Side-chain changes in a nanobody against a Faecalibaculum rodentium tail assembly chaperone

The starting design is a 117-residue nanobody (VHH) that sits with CDR2 against the helices of a tail assembly chaperone from Faecalibaculum rodentium, while CDR3 and part of the framework lie along the target's strands and an adjoining loop. All structures and effects here come from computation, not experiment. Numbering runs sequentially along each chain rather than following an antibody scheme.

Target sequence: MELIINEHPYNFRFGVGFLKDIQGRYKETSGNLTVQIPAGFKYQLAGMLDGDITALADILLTANKTETKRITPTELYGYLDDENTDIDVLVAEVVDFLSRANACKSLTKQVLEGIEKAKEEAKRYEEMKANKN

Starting binder: QVQLVESGGGLVQAGDSLRLSCAASGRTSDIRTMGWFRQAPGKERERVASIWTKIGYTDYADSVKGRFTISRDNAKRTLYLQMNTLKPEDTAVYYCAAIDEDKRLYWGQGTQVTVSS

The predicted pose of the binder on its target:
């Protein structure tokens, strides 16, 4: 996947290296307790699809780490903050590449199917509530 | 601020079912993700199940897949964990958790689940 950012082409690869690198854990603090929350591929993909732009940024930075020309976080954040950047189009492009990549396509399919199942269940639940009245 | 209160824990036998509830109150409209975690004595707290509140996507730890179901009632602001085919290994304090749009993490106080053989 290629993006032109500040007139420079950057490449983003969703291969085995990407998948290994995105498997991580967040440290979260609540009061005096610190807990690690899994932040693996499915977590970040679900976050991106839920509208979390920081998940999109992490996915893109991680996919660029294996490429010769590295983008800085500052450059990428500036691109994502730019009002001319269509985030919905960018998310759709990332999903398309993830769905075709040998390393990621099975896990991507599982997340997308899980979201569609959740939408169908929510629709049936609301229809059931409306019919009870 | 978000407050979380768990209920439904108890003592059961292996093979039994149990349903945990988590009532959320306060500024719940900003919650992006909710989940259940558990902590057995001498172990680290581990994720059991997560739900993304807007898109409804759910994910489970491998140890509970096919046995546990996370669900949410947005109208009641309640998170559920249906636990079927319970094993002694499921014995732990179960915590409700929420993450808001600012990445703040909120915890309930926990409910004890004990599964005897």
């Amino acid at each position: 996947m290629e993006l032109i950012i500040n007139e420079h082409p950057y490449n983003f690869r969703f291969g085995v290296g990407f998948l290994k690198d995105i498997q991580g854990r967040y440290k979260e603090t609540s009061g005096n307790l610190t807990v690690q929350i899994p932040a693996g591929f499915k977590y970040q993909l679900a976050g991106m699809l839920d509208g979390d732009i920081t998940a999109l940024a992490d996915i893109l930075l991680t996919a660029n780490k294996t490429e010769t020309k590295r983008i800085t976080p500052t450059e990428l954040y500036g691109y994502l903050d730019d009002e001319n950047t269509d985030i919905d189009v960018l998310v759709a492009e990332v999903v398309d590449f993830l769905s075709r990549a040998n390393a990621c396509k099975s896990l991507t399919k599982q997340v997308l199917e899980g979201i569609e199942k959740a939408k169908e269940e929510a629709k049936r639940y609301e229809e059931m509530k409306a019919n009870k009245n | 601020q978000v407050q979380l209160v768990e209920s439904g824990g108890g003592l059961v036998q292996a093979g039994d079912s149990l349903r945990l509830s988590c009532a959320a109150s306060g500024r719940t409209s900003d919650i992006r993700t909710m989940g259940w975690f558990r902590q057995a004595p001498g172990k680290e707290r581990e994720r059991v199940a997560s739900i993304w509140t807007k898109i409804g996507y759910t994910d489970y730890a491998d140890s509970v897949k096919g046995r546990f179901t996370i669900s949410r009632d947005n109208a009641k602001r309640t998170l559920y964990l249906q636990m079927n085919t319970l094993k002694p290994e499921d014995t732990a304090v179960y915590y409700c958790a929420a993450i808001d749009e600012d990445k703040r993490l909120y915890w309930g106080q926990g409910t004890q689940v004990t599964v005897s053989s």

In CDR2, binder W52 rests on target Y43, A46 and D50, with K54 and I55 also against D50 and Y57 covering target A46, V111, G114 and I115. Binder R32 and K103 form salt bridges with target D50 and D52, respectively. Binder L105 meets target E28 and I37, and the framework lies over target V35, I37 and P38. This design is the first baseline, and each variant is compared with the best design up to that point.

If R32Y/L105K/Y106Q is applied to the binder, predicted binding drops sharply. The variant has no reliable pose, so its contacts are unknown. Tyrosine at CDR1 position 32 cannot keep the salt bridge to target D50, and lysine at 105 puts a charge where leucine lay against target I37. Either could hurt, while binder Y106 had no consistent contact to lose.

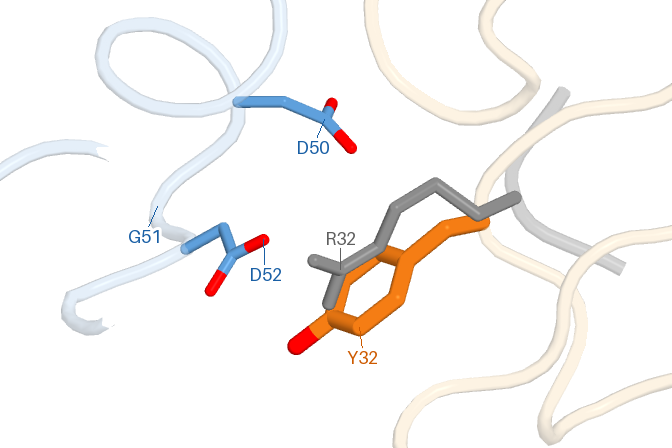
R32Y near target D50, G51 and D52, with the old side chain gray, the new one orange and target residues blue. Each close-up shows one of several predicted models, with close polar atoms joined by dashes; the text follows the consensus of the predictions, so the two can differ.

In the presence of W52H/Y57R/I99P, modelled binding appears greatly diminished. No convincing complex forms. Two CDR2 aromatics that covered largely nonpolar helix surface become polar or charged, and proline may distort CDR3, where I99 only grazed the target. Their separate costs cannot be told apart.

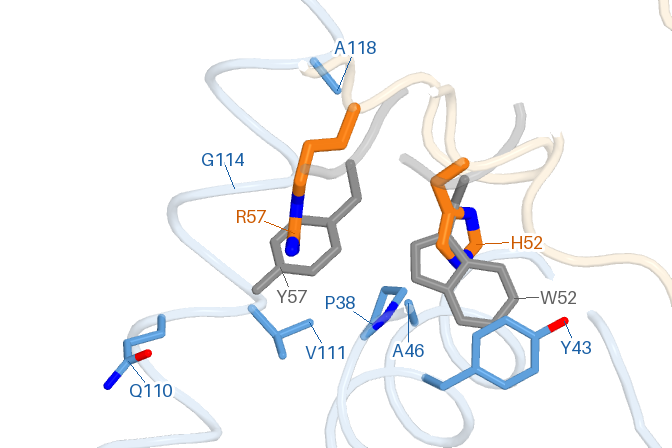
Y57R and W52H with target Y43, A46, V111 and G114.

Probably, W52S/I55E/G56F leaves the binder holding the target far less tightly. The model finds no dependable placement. Serine removes the ring from target Y43 and A46, glutamate brings a negative charge beside target D50, and phenylalanine adds bulk where glycine skimmed target A118.

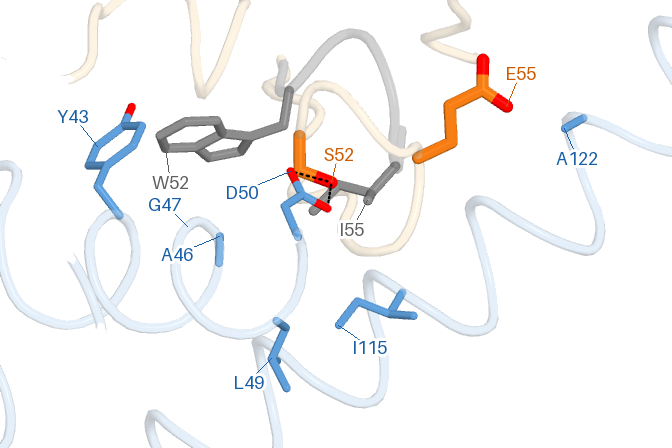
I55E and W52S with target Y43, A46, D50 and I115.

For W52F, the predicted affinity goes up. The smaller ring keeps the contacts with target Y43, A46 and D50 and adds G47, although binder K54 comes off D50. A helical glycine has no side chain to hold a ring away, and phenylalanine may settle onto that surface better than tryptophan. W52F joins the baseline.

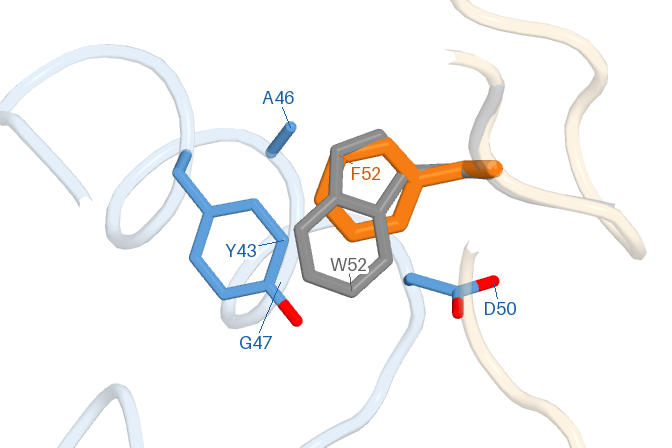
W52F with target Y43, A46, G47 and D50.

Should the binder carry T53N, its affinity is expected to fall. Neither residue at this CDR2 position makes lasting contact with the target. Nearby, binder K54 regains target D50, and I55 gains packing on A46 and a backbone hydrogen bond to D50. These gains do not explain the decline, and T53 stays.

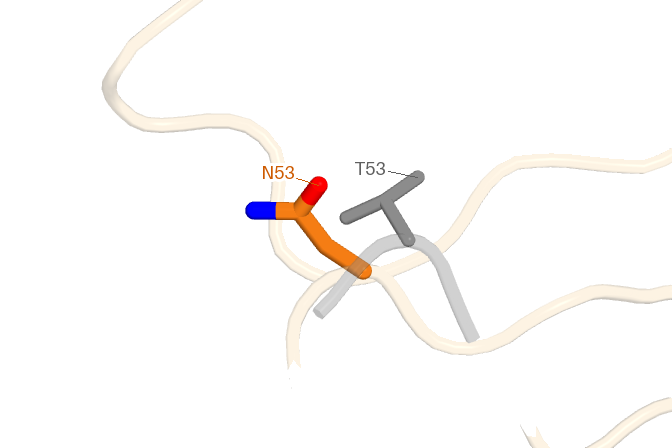
T53N, with no target residue close enough to be drawn.

Applied to this binder, G56A/K103Q/Y106H is predicted to be strongly detrimental. Its pose is too uncertain to read. Glutamine gives up the charge that paired with target D52, and alanine may restrict the CDR2 turn, while binder Y106 only brushed target T29. No single change can be blamed.

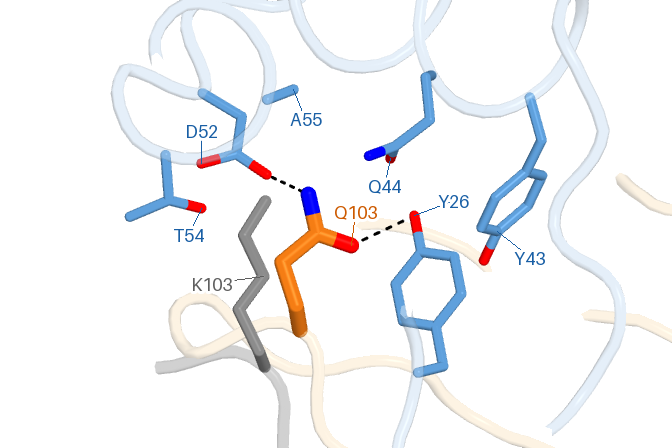
K103Q with target Y43, Q44, D52 and T54.

If I55T is applied, computed binding goes down. Threonine stays against target D50 and I115, and hydrogen bonds to D50 form through its hydroxyl and its backbone, as well as from the backbone of binder K54. However, binder R32 loses its salt bridge to that aspartate. The new bonds may not repay that loss, so the baseline keeps I55.

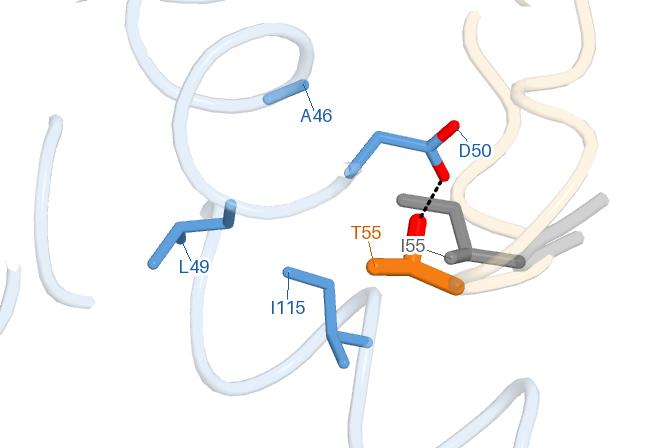
I55T with target A46, L49, D50 and I115.

With K103T/R104Y/L105I present, predicted binding is enhanced. The pose shifts, and CDR3 trades its salt bridge to target D52 for a closer fit along the target's loop. Binder T103 lies against target K27 and T29. Y104 covers target S30 and G31, where arginine had no steady partner. I105 rests on target T29, replacing leucine's backbone hydrogen bond to that residue and its contact with I37.

Both T103 and I105 now make backbone-to-backbone hydrogen bonds with target S30. Threonine and isoleucine are beta-branched and favor extended backbones, which may help this pairing. In the framework, F37 picks up target V35 and R45 picks up L33. The credit belongs to the three changes together, and all enter the baseline.

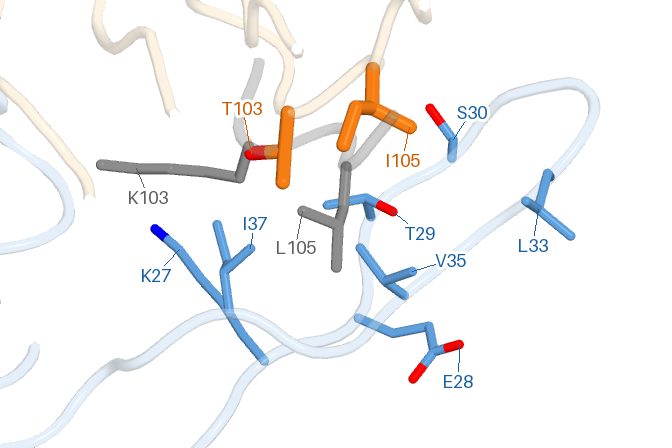
L105I and K103T with target K27, T29, S30 and I37.

T33S/G56S/D59L probably makes binding much weaker. Binder S33 hydrogen-bonds to target Y43, L59 settles on target K42 and Y43, and S56 remains at the fringe of target A118. The pose moves, costing binder R47, I55 and I99 their contacts with target P38, A46 and I37, respectively. Binder K65 also ends up near target K42, a like charge. The added packing around Y43 seems to come at the expense of the wider fit.

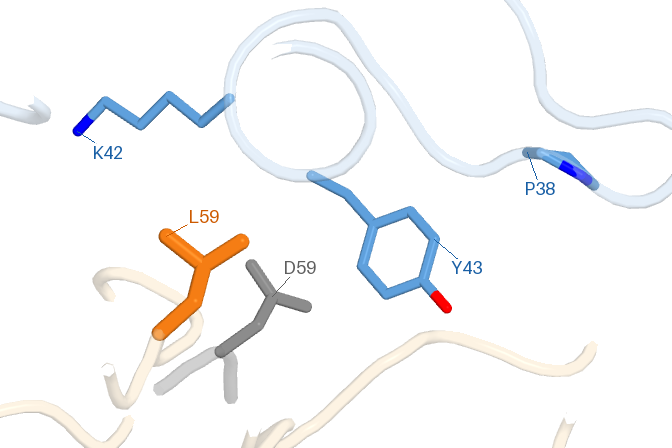
D59L with target P38, K42 and Y43.

The prediction for R32L/F52H/G56D is a steep drop in affinity. No trustworthy pose emerges. Histidine is a more polar ring for the patch around target A46 and G47, leucine is a poor partner for target D52, and aspartate replaces the flexible glycine in CDR2. Any of these could contribute.

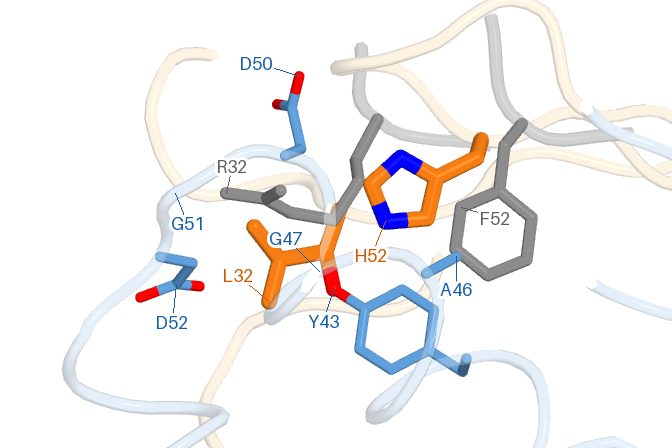
F52H and R32L with target Y43, G47, D50 and D52.

Should the binder carry R32Y/T33W/Y104L, its predicted affinity falls a long way. W33 gains packing on target I37 and Y43, but Y32 has only a glancing contact with target D52, and L104 scarcely reaches target S30 and G31. Extra bulk in CDR1 apparently cannot make up for loosening those two sites.

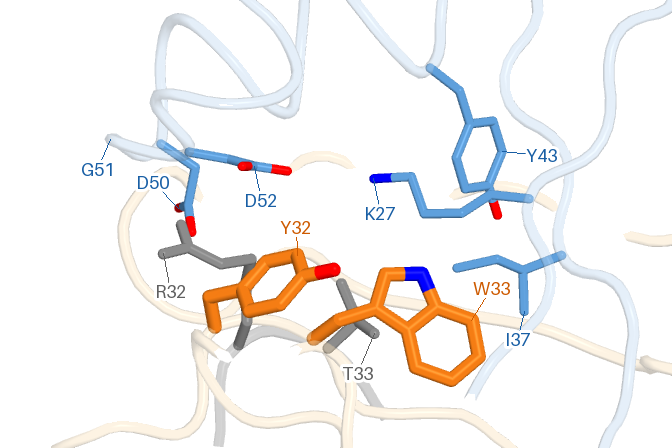
R32Y and T33W with target I37, Y43, D50 and D52.

Applied to the current baseline, F52W is predicted to be highly unfavorable. Tryptophan keeps target Y43 and A46 but loses G47 and D50. Although binder F37 gains target I37, R45 leaves target L33, Y104 leaves target S30, and T103 loses its backbone bond to S30. This single change suggests that the larger ring upsets the seating of the whole binder, CDR3 included.

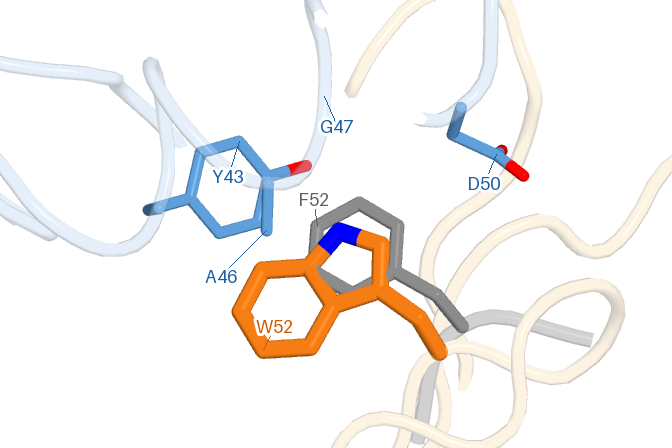
F52W with target Y43, A46, G47 and D50.

If F52Y/Y57W/Y104I is applied, modelled binding goes down markedly. Binder Y52 loses target Y43, and I104 has no stable contact where tyrosine covered the target's loop. W57 keeps the earlier helix contacts and adds target K42. The losses at 52 and 104 are the likelier causes, though neither is isolated.

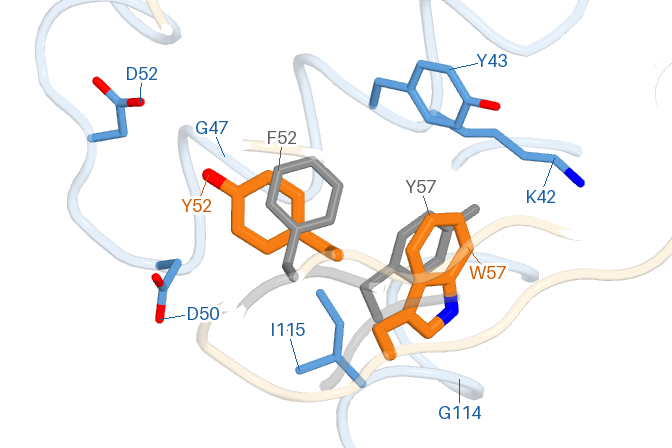
Y57W and F52Y with target K42, Y43, G47 and I115.

In the presence of R32N/K54N/I55T, computed binding appears stronger. Binder N54, where lysine simply leaned on target D50, makes hydrogen bonds involving its own backbone and that of D50. T55 bonds to D50 through both hydroxyl and backbone, keeping target I115 but giving up A46. N32 makes only light contact with target D50 and D52, and framework D73 gains a salt bridge to target K129.

I55T alone was unfavorable earlier, when it came with the loss of the R32 salt bridge. This baseline already lacks that bridge, and threonine now has an asparagine next door, which may explain the difference. All three changes are carried forward, without separate credit.

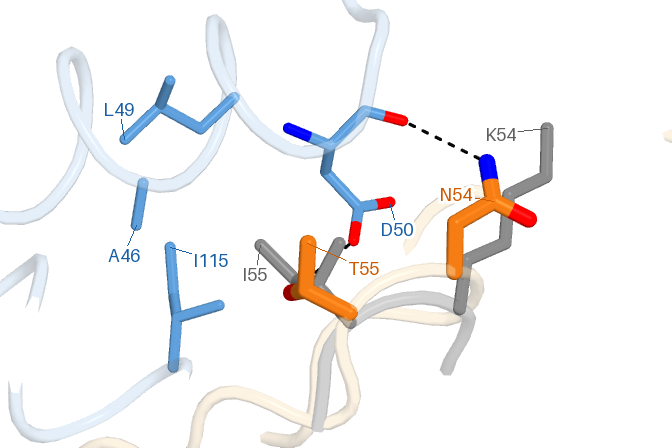
I55T and K54N with target A46, L49, D50 and I115.

F52W/T55V/I105L is likely to leave the binder much more loosely bound. Tryptophan again misses target G47. Valine has threonine's shape but no hydroxyl, so the side-chain bond from 55 to target D50 goes, although binder N54 gains one. L105 keeps isoleucine's contacts, which points toward the CDR2 changes as the cause.

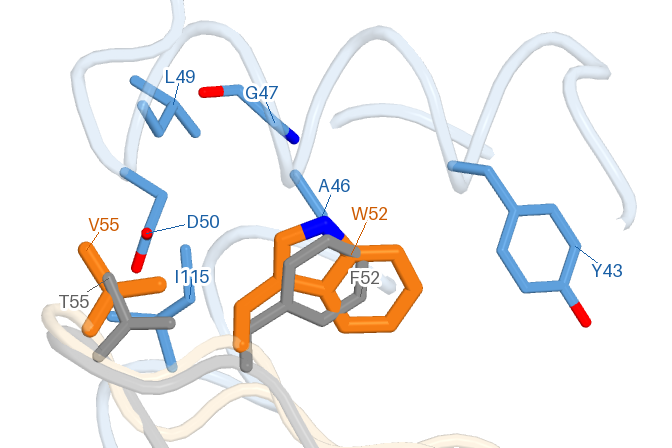
T55V and F52W with target Y43, G47, D50 and I115.

With S50V/N54E/I105Y, the computed affinity is far lower. Binder V50 gains packing on target Y43, but E54 puts an acid beside target D50 and loses the bond to its backbone. Y105 reaches target I37 while giving up the backbone pairing with S30. Binder T103 also leaves target T29, W107 loses a hydrogen bond to the target L33 backbone, and the salt bridge from D73 to target K129 disappears. Both ends of the interface seem to loosen.

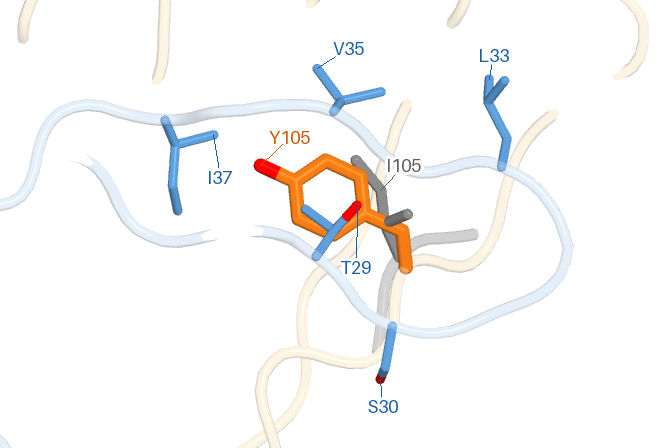
I105Y with target T29, S30, L33, V35 and I37.

Should the binder carry F52Q/G56W/Y104N, its affinity is expected to fall sharply. The model cannot place it with confidence. The rings covering target G47 and G31 both become polar amides, and a large tryptophan enters the CDR2 turn near target D50 and A118. Lost packing and crowding are both plausible.

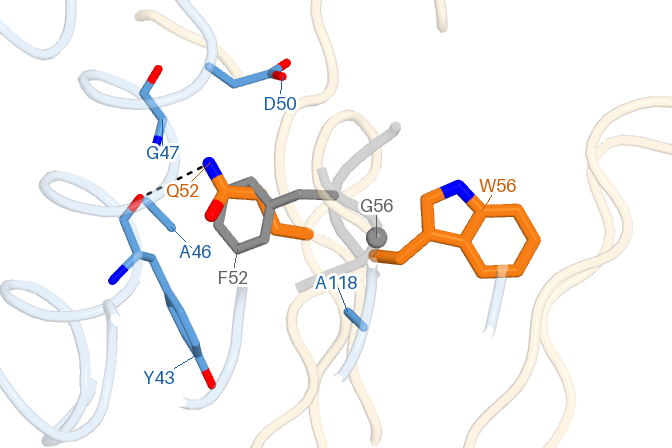
F52Q and G56W with target Y43, G47, D50 and A118.

Applied to this binder, F52S/T55N/I99V is predicted to be very damaging. It too lacks a credible pose. Serine cannot cover the helix as phenylalanine does, asparagine changes the geometry offered to target D50, and valine shortens a side chain that now touches target I37. The baseline stands.

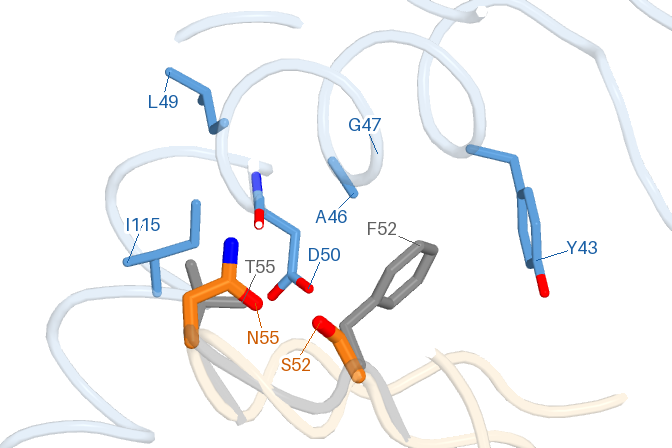
T55N and F52S, laid onto the earlier design's pose, with target Y43, G47, D50 and I115.

The best design overall carries R32N/W52F/K54N/I55T/K103T/R104Y/L105I. It has a confidently modelled interface and is predicted to bind far better than the start.

Final binder: QVQLVESGGGLVQAGDSLRLSCAASGRTSDINTMGWFRQAPGKERERVASIFTNTGYTDYADSVKGRFTISRDNAKRTLYLQMNTLKPEDTAVYYCAAIDEDTYIYWGQGTQVTVSS

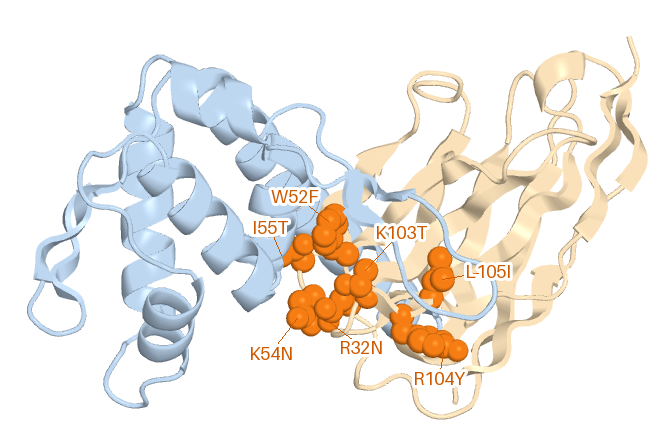
The whole final complex, with the target pale blue, the binder pale orange and side chains that differ from the start as orange spheres.

On this target's helices, the predictions favor phenylalanine at binder position 52, lying over target Y43, A46, G47 and D50. It beats tryptophan in both direct comparisons. Beside it, binder Y57 covers target A46, V111, G114 and I115. Target D50 suits the small, neutral hydrogen-bonding pair N54 and T55, favored together with N32, whereas T55 alone was unfavorable in an earlier setting.

Along the target's loop, the predictions favor binder T103 and I105 pairing their backbones with target S30, with an aromatic Y104 over S30 and G31. Binder F37, R45, R47, I99 and W107 support this by covering target L33, V35, I37 and P38, while binder D73 meets target Y125 and K129.

The predictions argue against tryptophan or polar residues at binder 52, acids at 54 or 55, replacing G56, and removing the ring at 104. Apart from tryptophan at 52, those warnings come from combined changes and are less certain. Binder T53 is also better kept than turned into asparagine, although it makes no steady contact. Added contacts are not enough on their own: the favored design keeps CDR2 on the helices and CDR3 on the loop at the same time.